The target was the UPF0225 protein F9B74_00325 from Pelistega, or possibly one domain of it. Its binding site comprised a helical face with neighbouring strands and loops, and the binder was a 113-residue nanobody.

Target sequence: MSKQCPCGSYQPYTVCCEPFHLWQQFPKAAEQLMRSRYSAYVLHQIDYIIQTTLPIQQKQLDYEAIRQWSIQTDWQGLKVIQTKYLQGTHQAKVTFEAYYQEEGELKVHHEVSTFIKIAQRWYFKDPTVC

Starting nanobody: EVQLVESGGGVVQPGGSLRLSCVASRITYSGSPRAWYRQTPGNQRDWLATIPSFGGTPYADSVKGRFTVSRDNAKNTVYLQMNSLRPEDTALYYCRDVFGGYWGQGTLVTVSS

A model of the two together, with the target as the first chain:
Amino acid sequence: MSKQCPCGSYQPYTVCCEPFHLWQQFPKAAEQLMRSRYSAYVLHQIDYIIQTTLPIQQKQLDYEAIRQWSIQTDWQGLKVIQTKYLQGTHQAKVTFEAYYQEEGELKVHHEVSTFIKIAQRWYFKDPTVC
Amino acid sequence: EVQLVESGGGVVQPGGSLRLSCVASRITYSGSPRAWYRQTPGNQRDWLATIPSFGGTPYADSVKGRFTVSRDNAKNTVYLQMNSLRPEDTALYYCRDVFGGYWGQGTLVTVSS
Repeated sequence: MSKQCPCGSYQPYTVCCEPFHLWQQFPKAAEQLMRSRYSAYVLHQIDYIIQTTLPIQQKQLDYEAIRQWSIQTDWQGLKVIQTKYLQGTHQAKVTFEAYYQEEGELKVHHEVSTFIKIAQRWYFKDPTVC
Repeated sequence: EVQLVESGGGVVQPGGSLRLSCVASRITYSGSPRAWYRQTPGNQRDWLATIPSFGGTPYADSVKGRFTVSRDNAKNTVYLQMNSLRPEDTALYYCRDVFGGYWGQGTLVTVSS
């Protein structure tokens, strides 16, 4: 009866993303962070999404707009395709596909996201800020 | 820095329609999520809709079925189509960049009975 983690790892949520969402652990790899952020969108844990974004960007984020996006999207899965580390493993590019349903039709979003490691923690870097 | 410019506001009769535009400049990612807000005097800005990078397009209950958002990434523009307008829709309408937190200047919509 354990719920499968929304991140597509095929592990129970309680041993996959939940420790990150409860701030009991921090992701040790960019892919883990990306998976845990996806799960946070599925589970509507907006503070996690905010606080795992690059610190200088956090106060700029529109909490309500993100919350509504999370709640009203019919999330249908995640496939992580590739992770590429740069800058001596302090930067990573994670390529993924997010699936969602729109008007009864399955859609796919392909993205390459950038993650930055600061003081032993991984953060998502918002691509609209250089 | 990102700049947002709203346009298309004006005076319209109840039951009428308007289309607002929000053009973004100095943006490095045309798919960045945007949001529409409105504000009446003496009140906080109210969220109306989010235009996400992908996924569902959420609306506030007060405008659901009457307002529709769309985007043209080639022009860095998002739109708010407002139909069946009511006097209570009278407000200053703002576009916002969701991740960067930048606001436009606002465009005034007046629905006069």

All structures and binding outcomes described here were computed, not measured. Numbering is sequential along each chain rather than by an antibody scheme, and residues belong to the nanobody unless labelled as the target's. Each mutant was made from, and compared with, the best design so far (the baseline), initially the starting nanobody.

## Mutant 1

CDR2 received asparagine in place of Gly55, which grazed target Trp69, Thr73, Tyr100 and Glu102, and proline in place of Thr57, which grazed target Gln72. Predicted affinity trailed far behind the baseline's. No reliable complex emerged; either change may have restricted the loop's backbone.

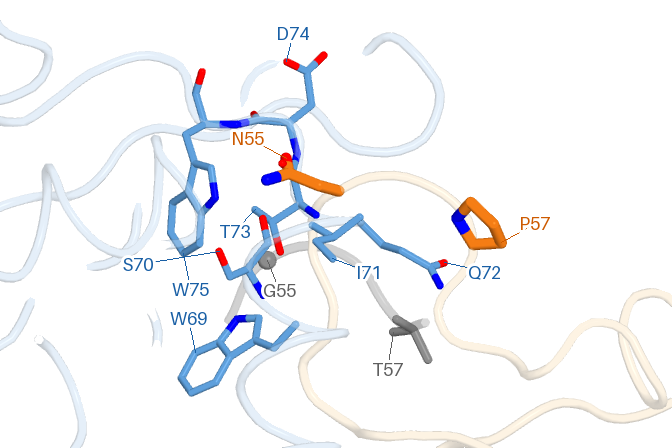
Asn55 and Pro57 overlaid on the baseline pose near target Trp69 and Thr73, with old side chains gray, new ones orange and target residues blue. These views use one predicted model apiece and draw its polar contacts as dashes; the text goes by what most predictions agree on, which may be fewer bonds.

## Mutant 2

This mutant had methionine in place of Tyr59 (CDR2) and asparagine in place of Gly101 (CDR3), whose backbones hydrogen-bonded to target Gln72 and Gln60, respectively. The computed verdict was a large loss. The binding geometry was uncertain, leaving the cause unresolved.

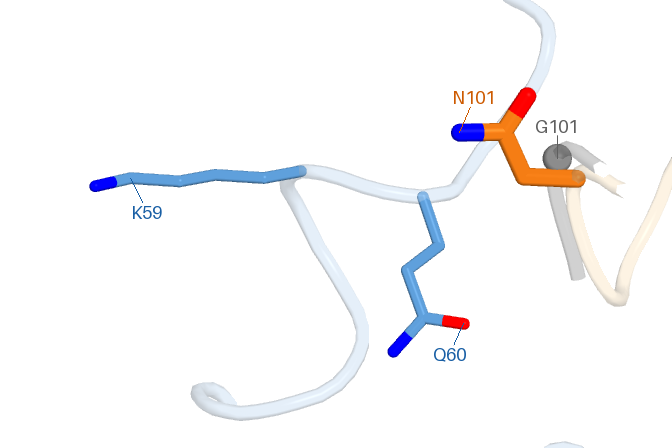
Asparagine in place of Gly101, beside target Lys59 and Gln60.

## Mutant 3

The changes were isoleucine in place of Thr28 (CDR1) and asparagine in place of Thr57 (CDR2). Thr28 had hydrogen-bonded to the backbone of target Pro127 and rested against target Cys130, while Thr57 grazed target Gln72. The mutant was predicted to gain affinity and became the baseline. Neither new residue held a steady contact, and three other interactions disappeared: Tyr29 with target Pro127, Thr50's packing against target Ala65, and Gly56's hydrogen bond to target Thr73. The contacts did not explain the gain.

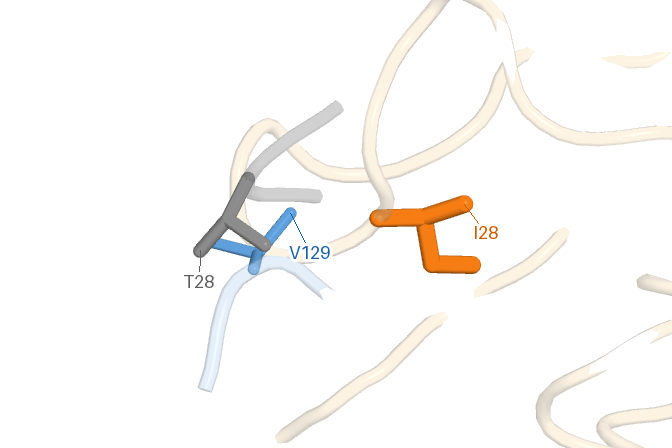
Isoleucine in place of Thr28 near target Val129, with the old binder overlaid on the new pose.

## Mutant 4

CDR1 received glycine in place of Ala35, which lightly touched target Asp62 and Ala65, and CDR3 received valine in place of Gly101, the backbone partner of target Gln60. The prediction was a much worse binder. It could not be placed reliably; branched valine may have disfavoured a backbone shape open to glycine.

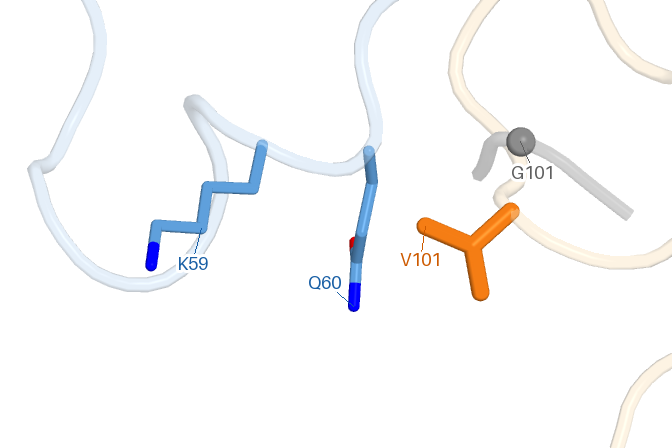
Val101 overlaid on the baseline pose near target Lys59 and Gln60.

## Mutant 5

Arginine stood in place of both Gly55 and Gly56 in CDR2. Both glycines had skimmed target Glu102, and Gly55 also target Tyr100. Modelled affinity fell far below the baseline's. No dependable complex formed, suggesting that two bulky cations suited this turn poorly despite the nearby acid.

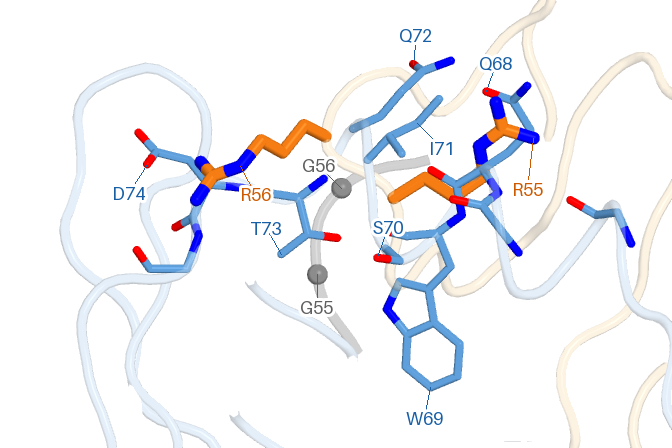
Arg55 and Arg56 overlaid on the baseline pose near target Gln72, Thr73 and Asp74.

## Mutant 6

This mutant carried leucine in place of Ile27 (CDR1), which grazed target Cys130, and valine in place of Ser53 (CDR2), which lay against target Trp69. The computation returned a loss. Leu27 had no steady partner, while Val53 contacted target Trp69 and additionally target His109, so the contacts offered no clear explanation.

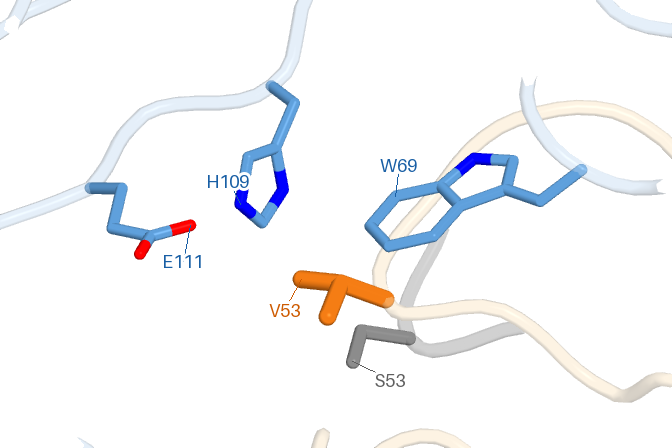
Valine in place of Ser53, beside target Trp69, His109 and Glu111.

## Mutant 7

CDR2 received threonine in place of Gly55 and asparagine in place of Gly56, both marginal neighbours of target Glu102. The mutant was predicted to lose much affinity. Its placement was uncertain. As in mutants 1 and 5, the turn may have needed glycine's flexibility at position 55, although that residue was never changed alone.

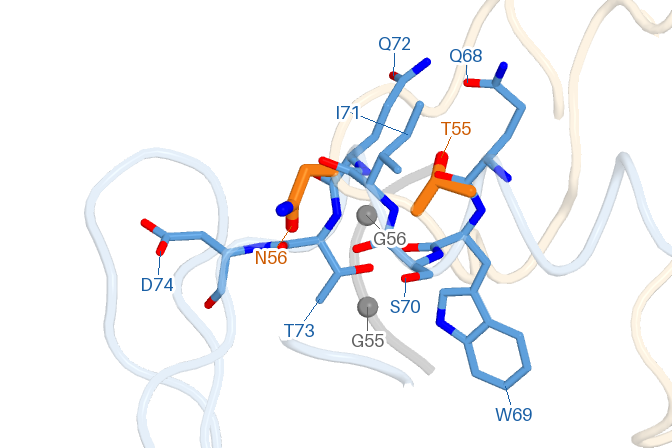
Thr55 and Asn56 overlaid on the baseline pose near target Trp69, Gln72 and Thr73.

## Mutant 8

The changes were threonine in place of Phe54 (CDR2) and lysine in place of Phe99 (CDR3). Phe54 had nestled among target Trp69, Trp75, Ala98, Tyr100 and His109, while Phe99 met target Leu61, Trp69 and Asp126. A far weaker binder was predicted. No convincing complex remained, plausibly because both rings flanking target Trp69 were gone.

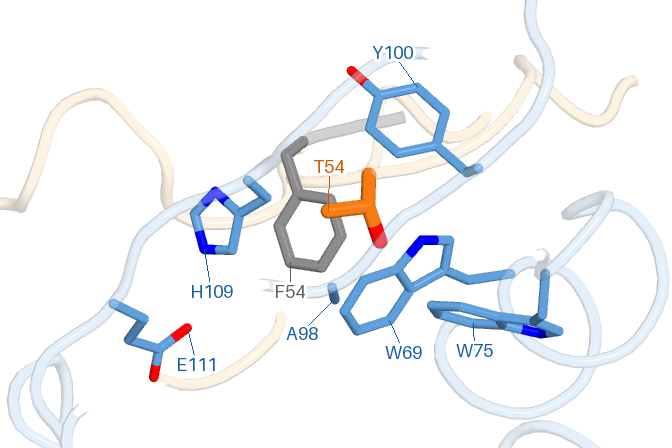
Threonine in place of Phe54, among target Trp69, Trp75, Tyr100 and His109.

## Mutant 9

CDR2 carried arginine in place of Phe54, the occupant of that aromatic pocket, and threonine in place of Tyr59, whose backbone bonded to target Gln72. Expected affinity lagged far behind the baseline's. No reliable arrangement was found; burying a charge in a largely nonpolar pocket may have contributed.

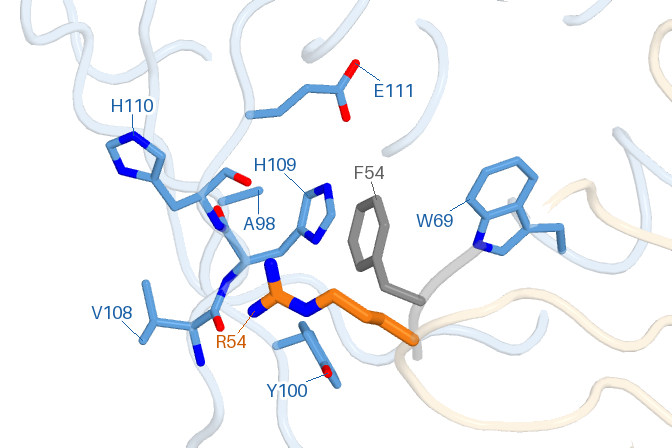
Arg54 overlaid on the baseline pose near target Trp69, Tyr100 and His109.

## Mutant 10

CDR1 received valine in place of Ile28, which lacked a steady contact, and aspartate in place of Pro33, which grazed target Trp69. The modelled result was a large loss. The complex was poorly defined, but a carboxylate beside the target's tryptophan may have been costly to strip of water.

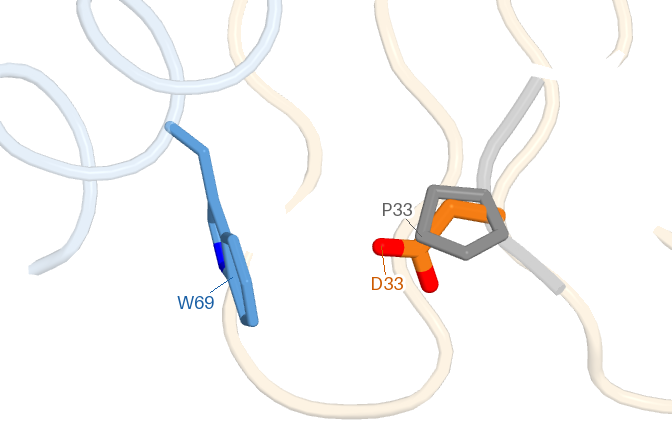
Aspartate in place of Pro33, beside target Trp69.

## Mutant 11

This mutant had histidine in place of Ser53 (CDR2), which lay against target Trp69, and serine in place of Arg96 (CDR3), which formed a salt bridge with target Asp62. It was expected to lose affinity heavily. No trustworthy structure resulted; removal of the charge pair and crowding at position 53 were both plausible causes.

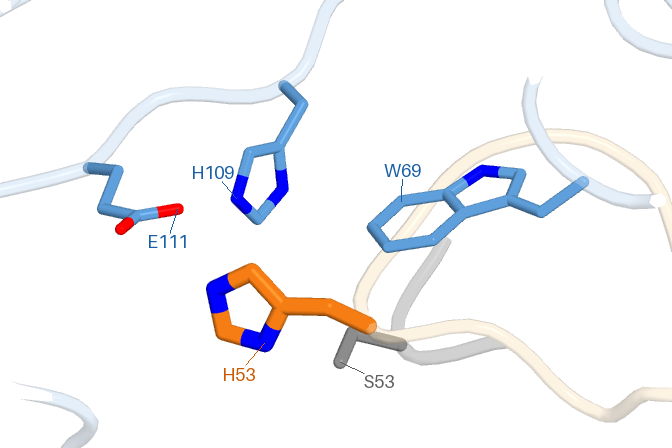
Histidine in place of Ser53, near target Trp69, His109 and Glu111.

## Mutant 12

CDR3 received tyrosine in place of Phe99, which contacted target Leu61, Trp69 and Asp126, and leucine in place of Gly100, which grazed target Gln60. Predicted binding was essentially unchanged, and the baseline was retained. Tyr99 kept target Leu61 and Asp126 but lost target Trp69, while Leu100 reached target Thr128. Tyr29 and Thr50 regained their packing against target Pro127 and Ala65, so gains and losses may have cancelled.

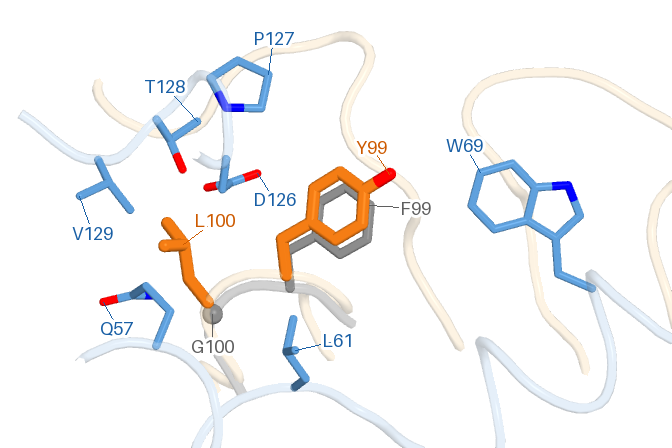
The new Tyr99 and Leu100, with target Leu61, Trp69, Asp126 and Thr128.

## Mutant 13

Serine stood in place of both Pro33 (CDR1) and Gly56 (CDR2), which had lightly touched target Trp69 and Glu102, respectively. Predicted affinity exceeded the baseline's, and both changes were carried forward. Ser33 still only grazed target Trp69, but the Ser56 backbone hydrogen-bonded to target Thr73, and Pro58 gained contact with target Trp69. Phe99 replaced Gly101 as backbone partner of target Gln60, and Thr50 lost its hydrogen bond to target Ala65. The loops may have settled more favourably, though neither serine could be credited alone.

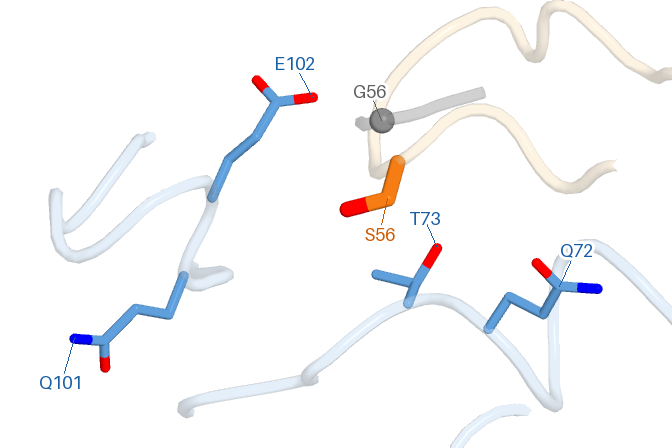
Serine in place of Gly56, near target Thr73 and Glu102.

## Mutant 14

The changes were tyrosine in place of Pro58 (CDR2), which rested on target Gln68, Trp69 and Gln72, and phenylalanine in place of Tyr102 (CDR3), which met target Val129. The computed verdict was a steep loss. The mutant lacked a dependable placement; a large ring may not have fitted where compact proline met the helix.

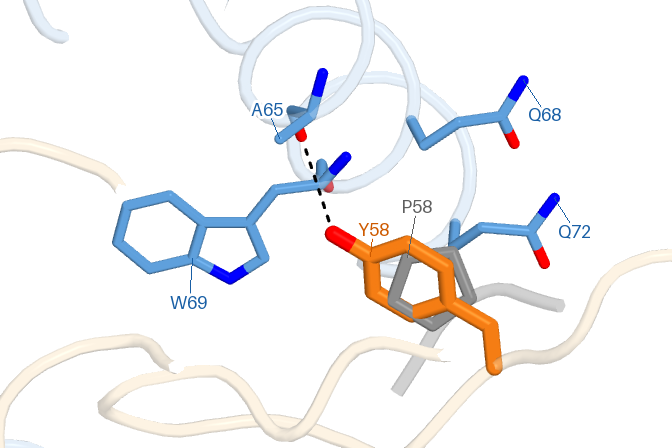
Tyrosine in place of Pro58, beside target Gln68, Trp69 and Gln72.

## Mutant 15

This mutant carried histidine in place of Phe54, in the target's aromatic pocket, and phenylalanine in place of Arg96, the partner of target Asp62. It was predicted to lose affinity sharply. No credible complex emerged, perhaps because the pocket received a more polar ring while the salt bridge became impossible.

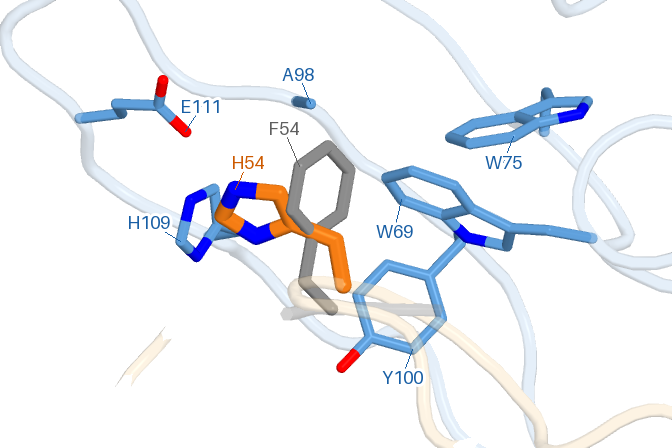
His54 overlaid on the baseline pose among target Trp69, Trp75 and Tyr100.

## Mutant 16

CDR1 received histidine in place of Ser32, which grazed target Thr128, and CDR3 received lysine in place of Phe99, which contacted target Gln60, Leu61, Ile66, Trp69 and Asp126. The prediction was a much poorer binder. Both new residues lay against target Thr128, and Lys99 kept target Leu61 and formed a salt bridge with target Asp126. However, position 99 lost target Gln60, Ile66 and Trp69, and Val98 also lost target Ile66. The charge pair apparently could not compensate for the lost nonpolar packing.

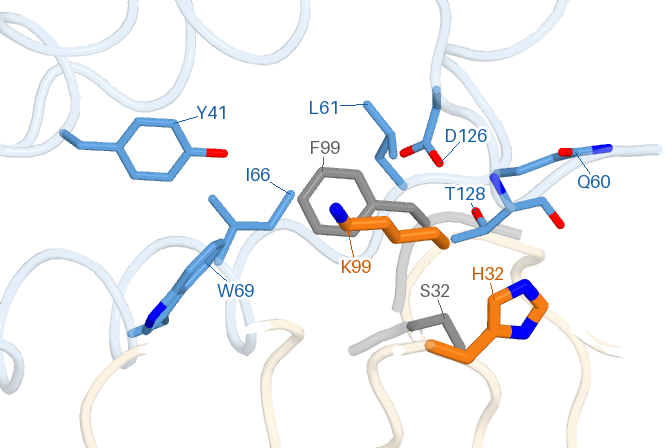
The new Lys99 and His32, with target Ile66, Trp69, Asp126 and Thr128.

## Resulting design

Mutant 13 was best overall and was predicted to bind far better than the starting nanobody, with moderate confidence in its modelled interface. It carried isoleucine in place of Thr28, serine in place of Pro33 and Gly56, and asparagine in place of Thr57.

Final sequence: EVQLVESGGGVVQPGGSLRLSCVASRIIYSGSSRAWYRQTPGNQRDWLATIPSFGSNPYADSVKGRFTVSRDNAKNTVYLQMNSLRPEDTALYYCRDVFGGYWGQGTLVTVSS

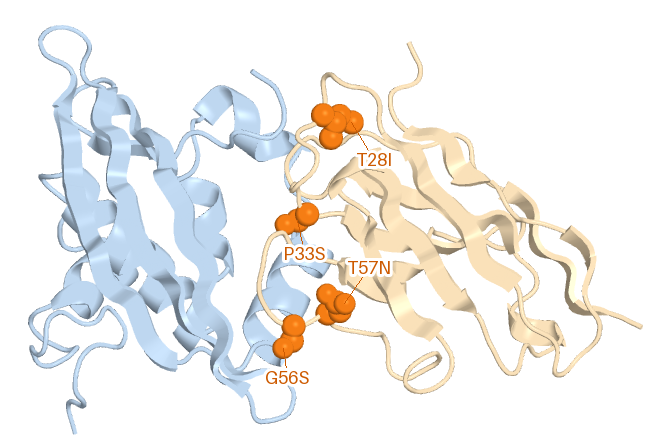
The final complex, with the target pale blue, the binder pale orange and side chains differing from the start as orange spheres.

## What the predictions favoured

Because changes came in pairs, preferences at single positions remained inferences. The favoured interface centred on target Trp69, surrounded by Pro52, Phe54, Pro58 and Phe99. It called for phenylalanine at position 54 in the aromatic pocket, compact proline at 58, and an aromatic ring at 99, where tyrosine was tolerated alongside Leu100. A second anchor, target Asp62, engaged the positive charge of Arg96, a hydrogen bond from Tyr37 and the backbone of Val98. Framework Trp47 covered the helix, while the backbones of Ser56 and Tyr59 bonded to target Thr73 and Gln72.

Predicted gains came from uncharged replacements at the edges of this core. The predictions favoured keeping glycine at 55 and 101 and small residues at 53 and 56. They argued against charge at 33, 54 or 99, against removing Arg96, and against trading aromatic packing for a new salt bridge.